# Antibody substitutions against a Rhodococcus DUF7264 protein

A lone phenylalanine sits in a loop of the site studied here, a patch of strands, loops and a little helix on a DUF7264 domain-containing protein from Rhodococcus. The binder is an antibody Fv. All structures and binding outcomes come from modelling, not measurement.

Target, possibly one domain of the protein: MATRIGWTAHFHIINLNTGGIFTFERTNKDGPIRPGSVAYFLWDNGERWDGEISGAKVSWKVQPNKVALIPHNTEYTIWIEYPTQDPAKPDKYPWIAGHGERWPNR

Starting Fv: VH: QVQLVQSGAEVVKPGASVKVSCKASGYDFNYGRLHWVRQAPGQGLEWIGSIFPLERRINYAQKFQGRATLTVDTSISTAYMELSRLRSDDTAVYYCTRRIFESGDQKMVWGKGTTVTVSS VL: DIVMTQTPLSLSVTPGQPASISCKSSQSRLDSYLSKYVSWYLQKPGQSPQSLIYKVSNRVSGVPDRFSGSGSGTDFTLKISRVEAEDVGVYYCGQDLGLTLTFGSGTKVEIK

Predicted complex (target, then binder):
Amino acid sequence: MATRIGWTAHFHIINLNTGGIFTFERTNKDGPIRPGSVAYFLWDNGERWDGEISGAKVSWKVQPNKVALIPHNTEYTIWIEYPTQDPAKPDKYPWIAGHGERWPNR
Amino acid sequence: QVQLVQSGAEVVKPGASVKVSCKASGYDFNYGRLHWVRQAPGQGLEWIGSIFPLERRINYAQKFQGRATLTVDTSISTAYMELSRLRSDDTAVYYCTRRIFESGDQKMVWGKGTTVTVSS
Amino acid sequence: DIVMTQTPLSLSVTPGQPASISCKSSQSRLDSYLSKYVSWYLQKPGQSPQSLIYKVSNRVSGVPDRFSGSGSGTDFTLKISRVEAEDVGVYYCGQDLGLTLTFGSGTKVEIK
Repeated sequence: MATRIGWTAHFHIINLNTGGIFTFERTNKDGPIRPGSVAYFLWDNGERWDGEISGAKVSWKVQPNKVALIPHNTEYTIWIEYPTQDPAKPDKYPWIAGHGERWPNR
Repeated sequence: QVQLVQSGAEVVKPGASVKVSCKASGYDFNYGRLHWVRQAPGQGLEWIGSIFPLERRINYAQKFQGRATLTVDTSISTAYMELSRLRSDDTAVYYCTRRIFESGDQKMVWGKGTTVTVSS
Repeated sequence: DIVMTQTPLSLSVTPGQPASISCKSSQSRLDSYLSKYVSWYLQKPGQSPQSLIYKVSNRVSGVPDRFSGSGSGTDFTLKISRVEAEDVGVYYCGQDLGLTLTFGSGTKVEIK
């Protein structure tokens, strides 16, 4: 079996409830997240959901009008970008990837 | 910089199949949906289908369902489009293309195209 | 599948004059998210298509400000305020829905 090298995102399916908000949060168990870091969903249809970083926590609260913009089965990646000495070239890693499923599907 | 490098021109007979490749570089191939589009001589752009490499999730245009097959080889960052039961009206330039997000922009990156000629 | 209908199919323009291209989507349910993902492309002779406008009205960086996009619902328009020689080619509208792409029939723009 071939050995994989490099970072690979965790896989999750996201439920997208019609008319509902989307919330998601995680706490970094290694302590505070490096200042200047960003985390965001990038949906394959171009929608972007920026996360809020506060100390060791990253969180999303996405209002229904933005959740409604994501069609059923659209792929996403949650990217984490850590600042470097060159602000145009952050260290970018795929944290979570998957697709969204609408409920009800429309 | 994202690049899509396509395989060379093909001449095939009616009834046969053709398989076109698209090698990607400049991004993580697993995390971007890749589209296939064709253009017959003097005609417009026609979407064939798309594939998300990480999960190998595929969507086909209704016209191509059952004739087109999209696959990937993630170990070499390469996507394939195979079209079977070829007819003369399948003569076209076949493109791969991907959406990118850079500098606050959203745009498509296109391969240079692969000319497939179906000779009767 | 969604069909995008463009008018006119061809357009011959005196240099420096305006041009306008219309695009209509067959999407019978006017879901608001679908109307937001209309793009415009230019294919110059012998080249692959290139992006001009995304999400109805946003110019891609490097696209001259003489190009503008507008529209809502099922009706979309690309305007070129002053056509120049380098603007010749075939213009396509399309809906970019993430999983799928659709393209209009194309509008050939020529200089008189």

Numbering is sequential along each chain. Each step is compared with the reference, the best design so far. At first this is the starting Fv, which the model cannot place reliably on the target.

## Step 1: heavy R99Y/light Y33H/light K55T

Problem: How should this variant rank against the reference in predicted binding?

Solution: Below it. The substitutions remove positive charges from CDR-H3 and CDR-L2 and shrink a CDR-L1 ring. Neither design has a dependable pose, so contacts cannot explain the drop.

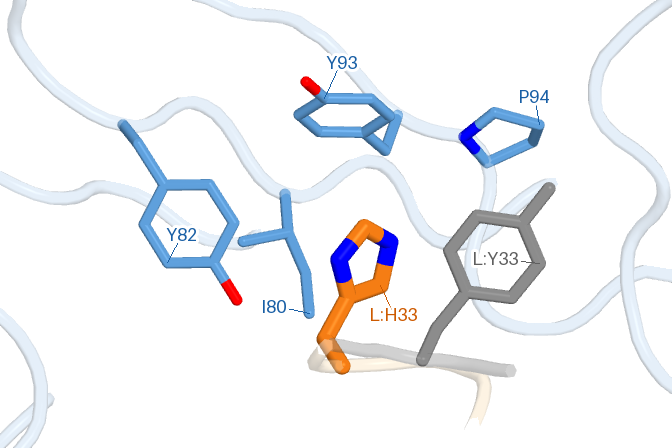
Light Y33H near target I80, Y82, Y93 and P94, with the old binder laid onto the new pose (old side chain gray, new orange, target blue). Dashes in these pictures mark polar contacts in a single prediction; the discussion ignores those that don't recur across predictions.

## Step 2: heavy Y31D/heavy F101S/light L97Y

Problem: Is this set predicted to weaken the interaction?

Solution: Yes, it weakens it. Rings in CDR-H1 and CDR-H3 give way to small polar groups, while CDR-L3 gains one. Placement stays uncertain, and no single substitution can be blamed.

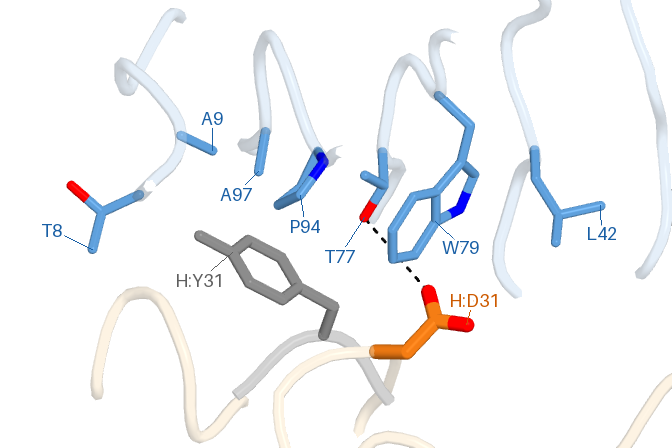
Heavy Y31D near target T8, A9, L42, T77, W79, P94 and A97.

## Step 3: heavy R57G/light Y33E/light G98A

Problem: Is this variant a stronger binder in the model?

Solution: No, a weaker one. CDR-H2 loses an arginine, CDR-L1 gains an acid and CDR-L3 gains a methyl group. Again there are no trustworthy contacts to interpret.

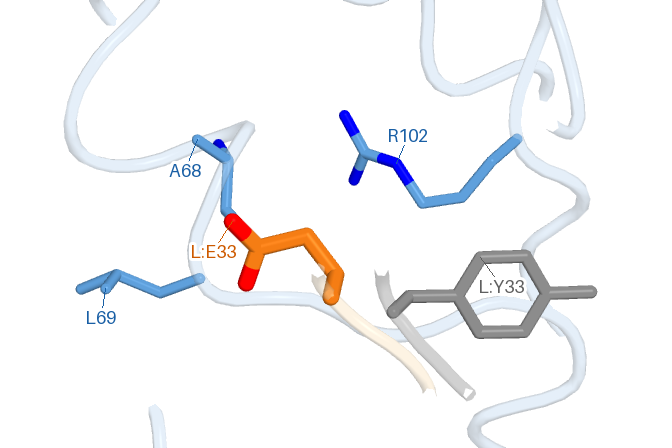
Light Y33E near target A68, L69 and R102, with the old binder laid onto the new pose.

## Step 4: heavy E55R/F101N

Problem: Where does this pair rank in predicted binding?

Solution: Above the reference, which it replaces. A credible pose appears, in which heavy R55 in CDR-H2 lies against target F11, forms a salt bridge with target E75 and hydrogen-bonds to target H99. Heavy N101 makes no lasting contact. Removing an acid near target E75 plausibly helps, but neither substitution is tested alone.

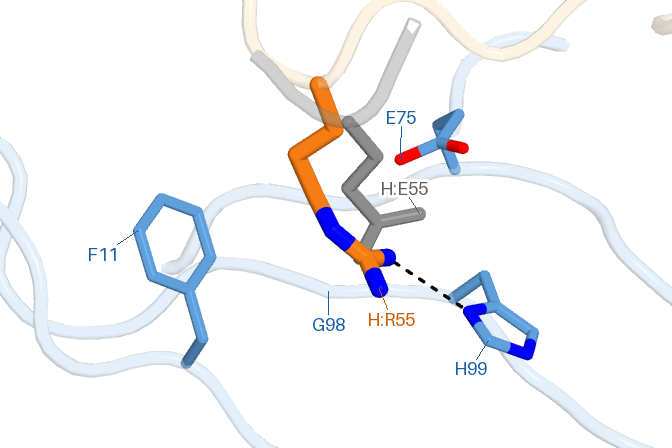
Heavy E55R near target F11, E75, G98 and H99.

## Step 5: heavy R55M/light R29L/light K36S

Problem: Do these substitutions weaken the modelled interaction?

Solution: No, it is essentially unaffected, and the reference stays. Heavy M55 gives up the arginine's polar bonds but rests against target F11, E75 and G98. In CDR-L1, position 36 loses its salt bridge to target E47, and position 29 loses a marginal contact.

Meanwhile heavy R33 picks up a salt bridge to target E75, and light Y37 a hydrogen bond to target N45. These may offset the losses.

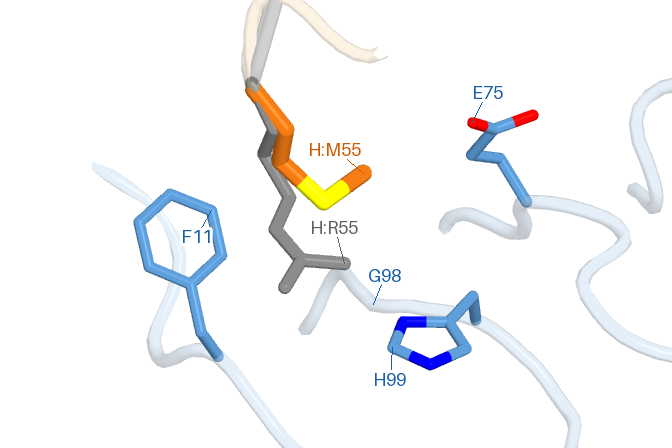
Heavy R55M near target F11, E75, G98 and H99.

## Step 6: heavy F52S

Problem: Is F52S expected to bind more strongly?

Solution: No, more weakly. The CDR-H2 phenylalanine covers target D44 and E75, whereas serine only hydrogen-bonds to E75. Nearby arginines gain contacts, but these apparently cannot replace the ring's packing.

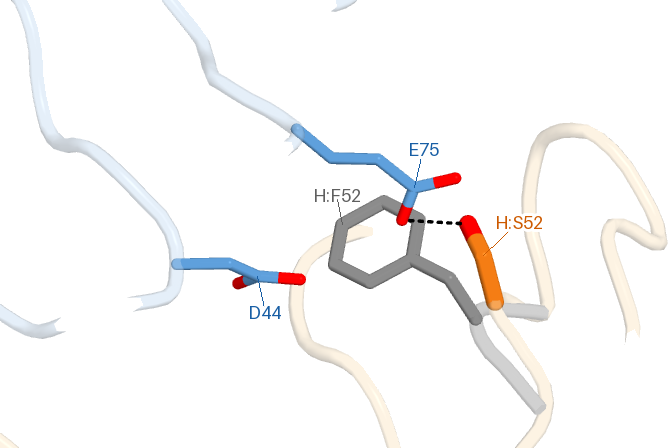
Heavy F52S near target D44 and E75.

## Step 7: heavy R57S

Problem: How does R57S rank in predicted binding?

Solution: Far below the reference. Heavy R57 in CDR-H2 lies along target E75 and H99 and forms a salt bridge with E75. Serine has neither the reach nor the charge, and the pose becomes unreliable.

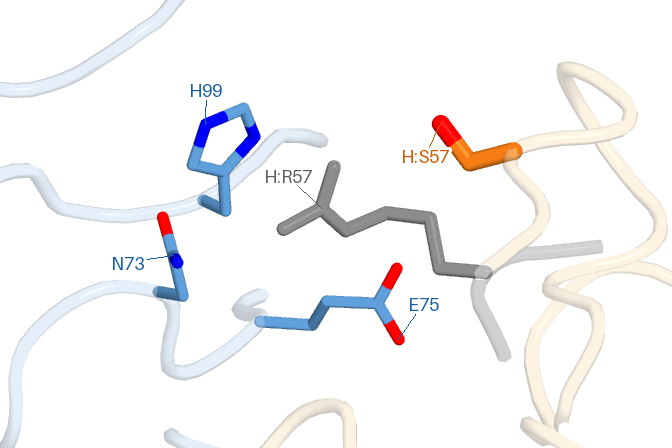
Heavy R57S near target N73, E75 and H99.

## Step 8: heavy R57M

Problem: Does R57M weaken the computed interaction?

Solution: Yes, greatly. Methionine keeps much of arginine's length but cannot form a salt bridge with target E75, and the model again fails to settle on a pose. Taken with serine, this suggests the position needs the charged group itself.

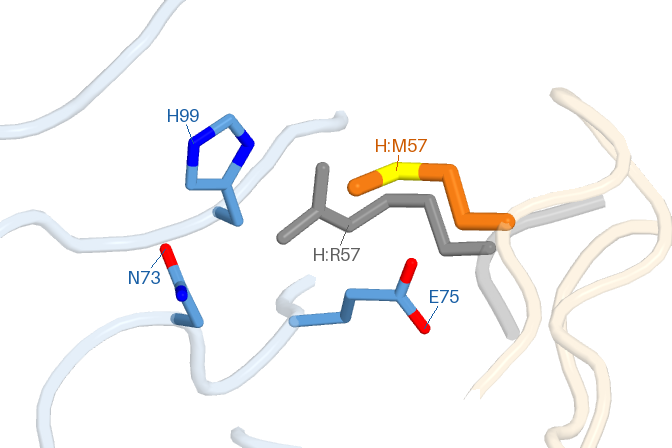
Heavy R57M near target N73, E75 and H99.

## Step 9: heavy R33Y

Problem: Is R33Y a stronger predicted binder?

Solution: No, a much weaker one. Heavy R33 in CDR-H1 presses against target D44 and pairs with its charge. With tyrosine no dependable pose remains, probably because a neutral ring cannot balance that acid.

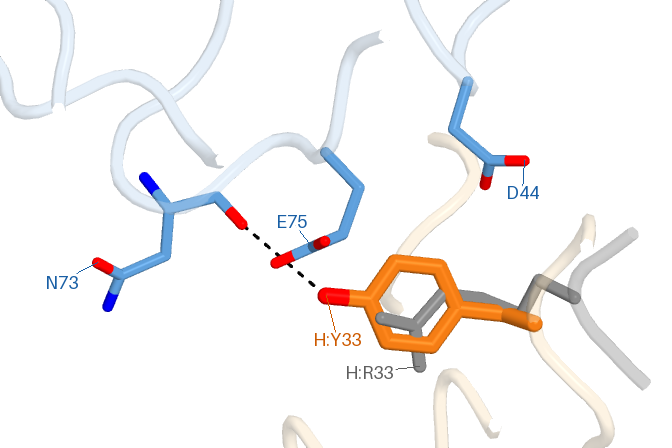
Heavy R33Y near target D44, N73 and E75.

## Step 10: heavy R99A

Problem: Where does the model rank R99A for binding?

Solution: Far below the reference. Heavy R99 in CDR-H3 hydrogen-bonds to the backbone of target D44 and leans on target N45. Alanine leaves the placement uncertain, which suggests that a long hydrogen-bond donor helps anchor this target loop.

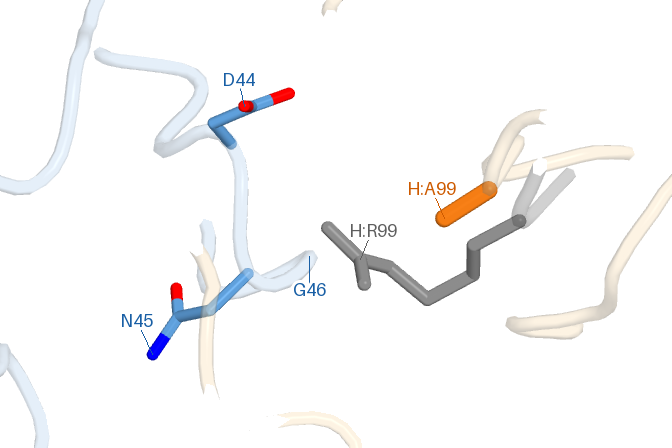
Heavy R99A near target D44, N45 and G46.

## Step 11: light L99Q

Problem: Is L99Q predicted to weaken the interaction?

Solution: No, the interaction tightens, and this variant becomes the reference. The CDR-L3 leucine simply rests against target N73. Glutamine keeps that contact and adds hydrogen bonds to the backbone of target H72 and N73. Its amide likely satisfies polar groups that leucine can only cover.

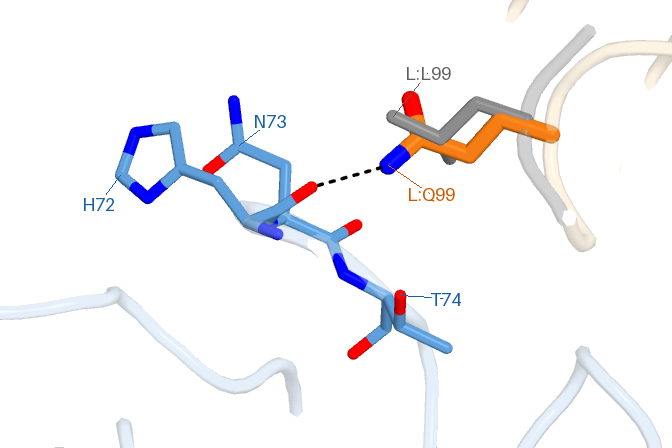
Light L99Q near target H72, N73 and T74.

## Step 12: heavy L54F

Problem: Is L54F a stronger binder in the model?

Solution: Yes, stronger, and it is carried forward. The CDR-H2 leucine only grazes target A97, while phenylalanine sits against both A97 and target F11. The larger ring seems to fill this nonpolar patch better.

Heavy Y31 also gains contact with target A9, and heavy D28 with target W79. The gain comes despite lost salt bridges from heavy R55 and light K36.

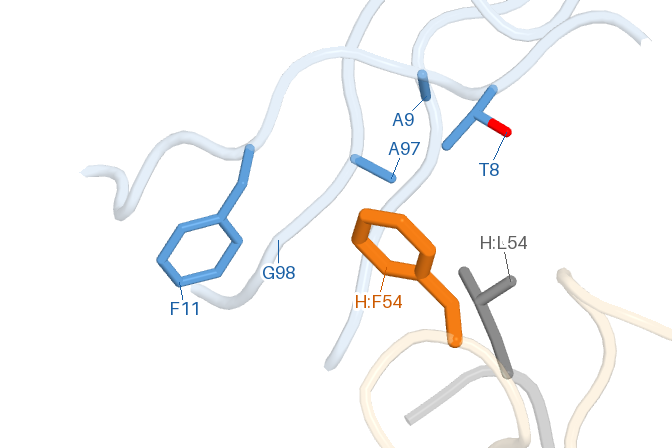
Heavy L54F near target T8, A9, F11, A97 and G98.

## Step 13: heavy Y31I/light Y33R

Problem: How should this pair rank in predicted binding?

Solution: Far below the reference. Heavy Y31 in CDR-H1 spans target A9, T77, W79, P94 and A97, and hydrogen-bonds to the A9 backbone. Isoleucine keeps only T77, W79 and P94. In CDR-L1, light R33 retains the tyrosine's contacts with target A68 and L69 but loses P71. Contacts shift elsewhere too, and either substitution may contribute to the drop.

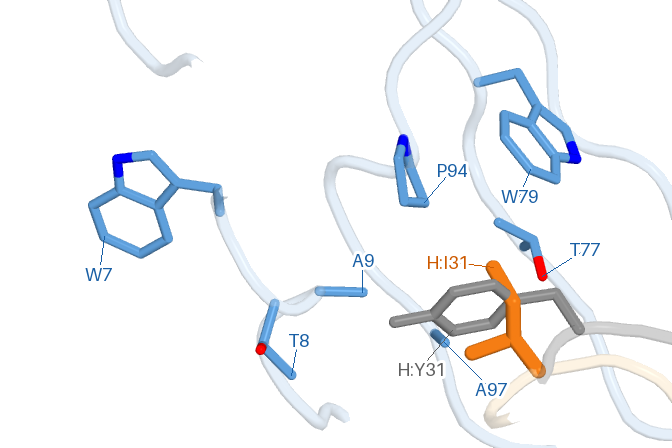
Heavy Y31I near target W7, T8, A9, T77, W79, P94 and A97.

## Step 14: heavy Y31V

Problem: Does Y31V weaken the modelled interaction?

Solution: Yes, it weakens it. Valine reaches only target T77 and W79, and the backbone hydrogen bond is gone. Like isoleucine, it appears to lack both the breadth of tyrosine's ring and its hydroxyl.

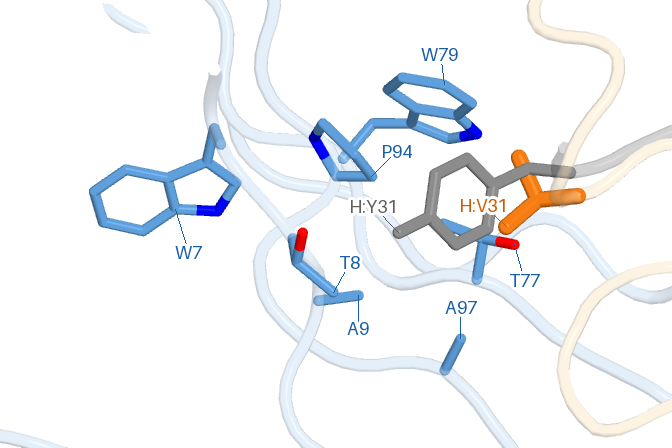
Heavy Y31V near target W7, T8, A9, T77, W79, P94 and A97.

## Step 15: heavy S103R

Problem: Is S103R expected to bind more strongly?

Solution: No, about as well, so the reference stands. The CDR-H3 serine has no steady partner. Arginine brings a positive charge close to target R48, with no evident net cost.

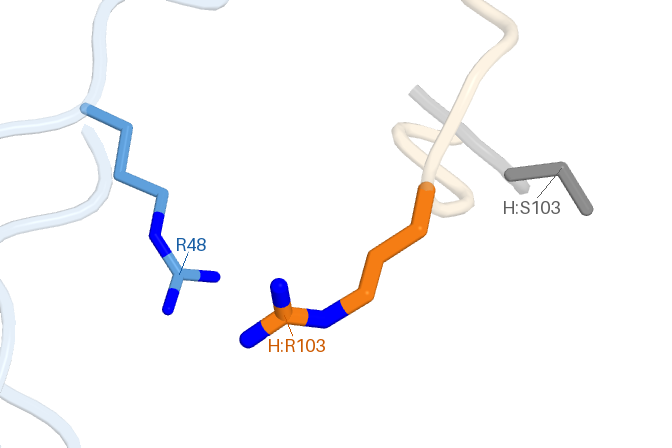
Heavy S103R near target R48.

## Step 16: heavy N101Y/heavy S103R/light R29D

Problem: Where does this variant rank in predicted binding?

Solution: Above the reference, and all three substitutions are kept. In CDR-H3, heavy N101 only brushes target L42 and G46, whereas tyrosine settles against both. Heavy R103 and light D29, like the residues they replace, make no persistent contact. The ring's packing is a plausible cause, especially as S103R alone is neutral, but N101Y is never isolated.

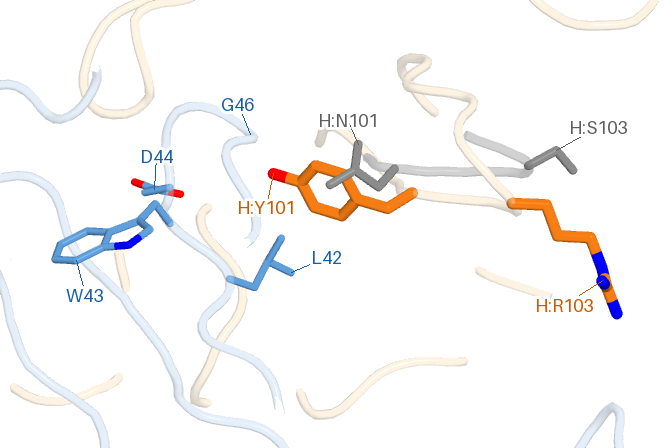
Heavy N101Y/S103R near target L42, W43, D44 and G46.

## Step 17: heavy F52Y

Problem: Is F52Y predicted to weaken the interaction?

Solution: Yes, it weakens it, and it is not kept. Tyrosine stays against target E75 and gains a hydrogen bond to target T77, but loses contact with target D44. Serine also trades the D44 contact for a hydrogen bond, so that packing seems to be worth more.

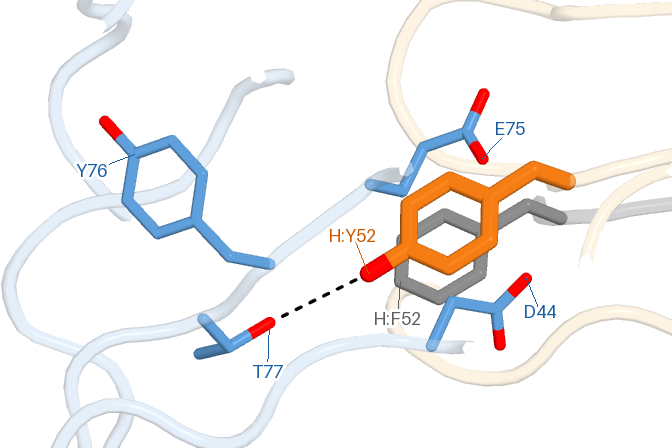
Heavy F52Y near target D44, E75, Y76 and T77.

## The overall best design

The step 16 variant ranks far above the start in predicted binding, and its interface is modelled with confidence. Relative to the start, it carries heavy L54F/E55R/F101Y/S103R and light R29D/L99Q.

Final Fv: VH: QVQLVQSGAEVVKPGASVKVSCKASGYDFNYGRLHWVRQAPGQGLEWIGSIFPFRRRINYAQKFQGRATLTVDTSISTAYMELSRLRSDDTAVYYCTRRIYERGDQKMVWGKGTTVTVSS VL: DIVMTQTPLSLSVTPGQPASISCKSSQSDLDSYLSKYVSWYLQKPGQSPQSLIYKVSNRVSGVPDRFSGSGSGTDFTLKISRVEAEDVGVYYCGQDLGQTLTFGSGTKVEIK

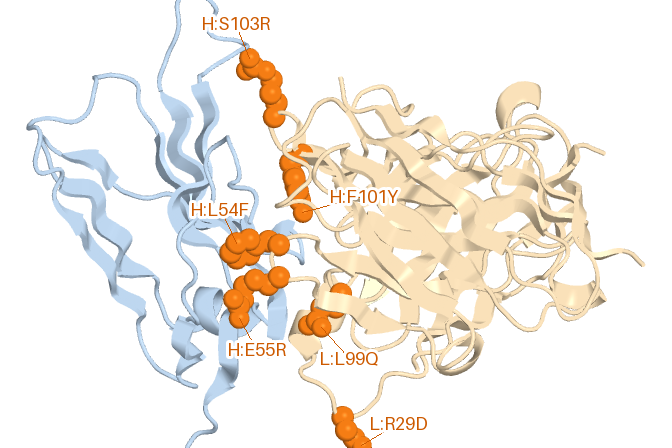
The final complex, with the target pale blue, the binder pale orange and side chains that differ from the start as orange spheres.

## What this target wants from a binder

The predictions favor arginines around the target's acidic center: heavy R33 at target D44 and E75, heavy R57 at E75, and heavy R99 at the D44 backbone. Heavy position 55 appears more tolerant, accepting methionine as part of a larger change.

They also favor aromatic rings nearby: heavy Y31 across the target surface from A9 to W79, heavy F52 over target D44 and E75, and heavy F54 against target F11 and A97. Heavy Y101 probably helps at target L42 and G46.

On the light chain, they favor Q99 as a hydrogen-bonding partner for the backbone of target H72 and N73. Light Y33 contacts target L69, and light Y37 and K55 engage target E47, though none is tested alone.

The predictions argue against neutral replacements for the three anchoring arginines, smaller aliphatic residues at heavy 31, and trading the packing of heavy F52 for a hydrogen bond.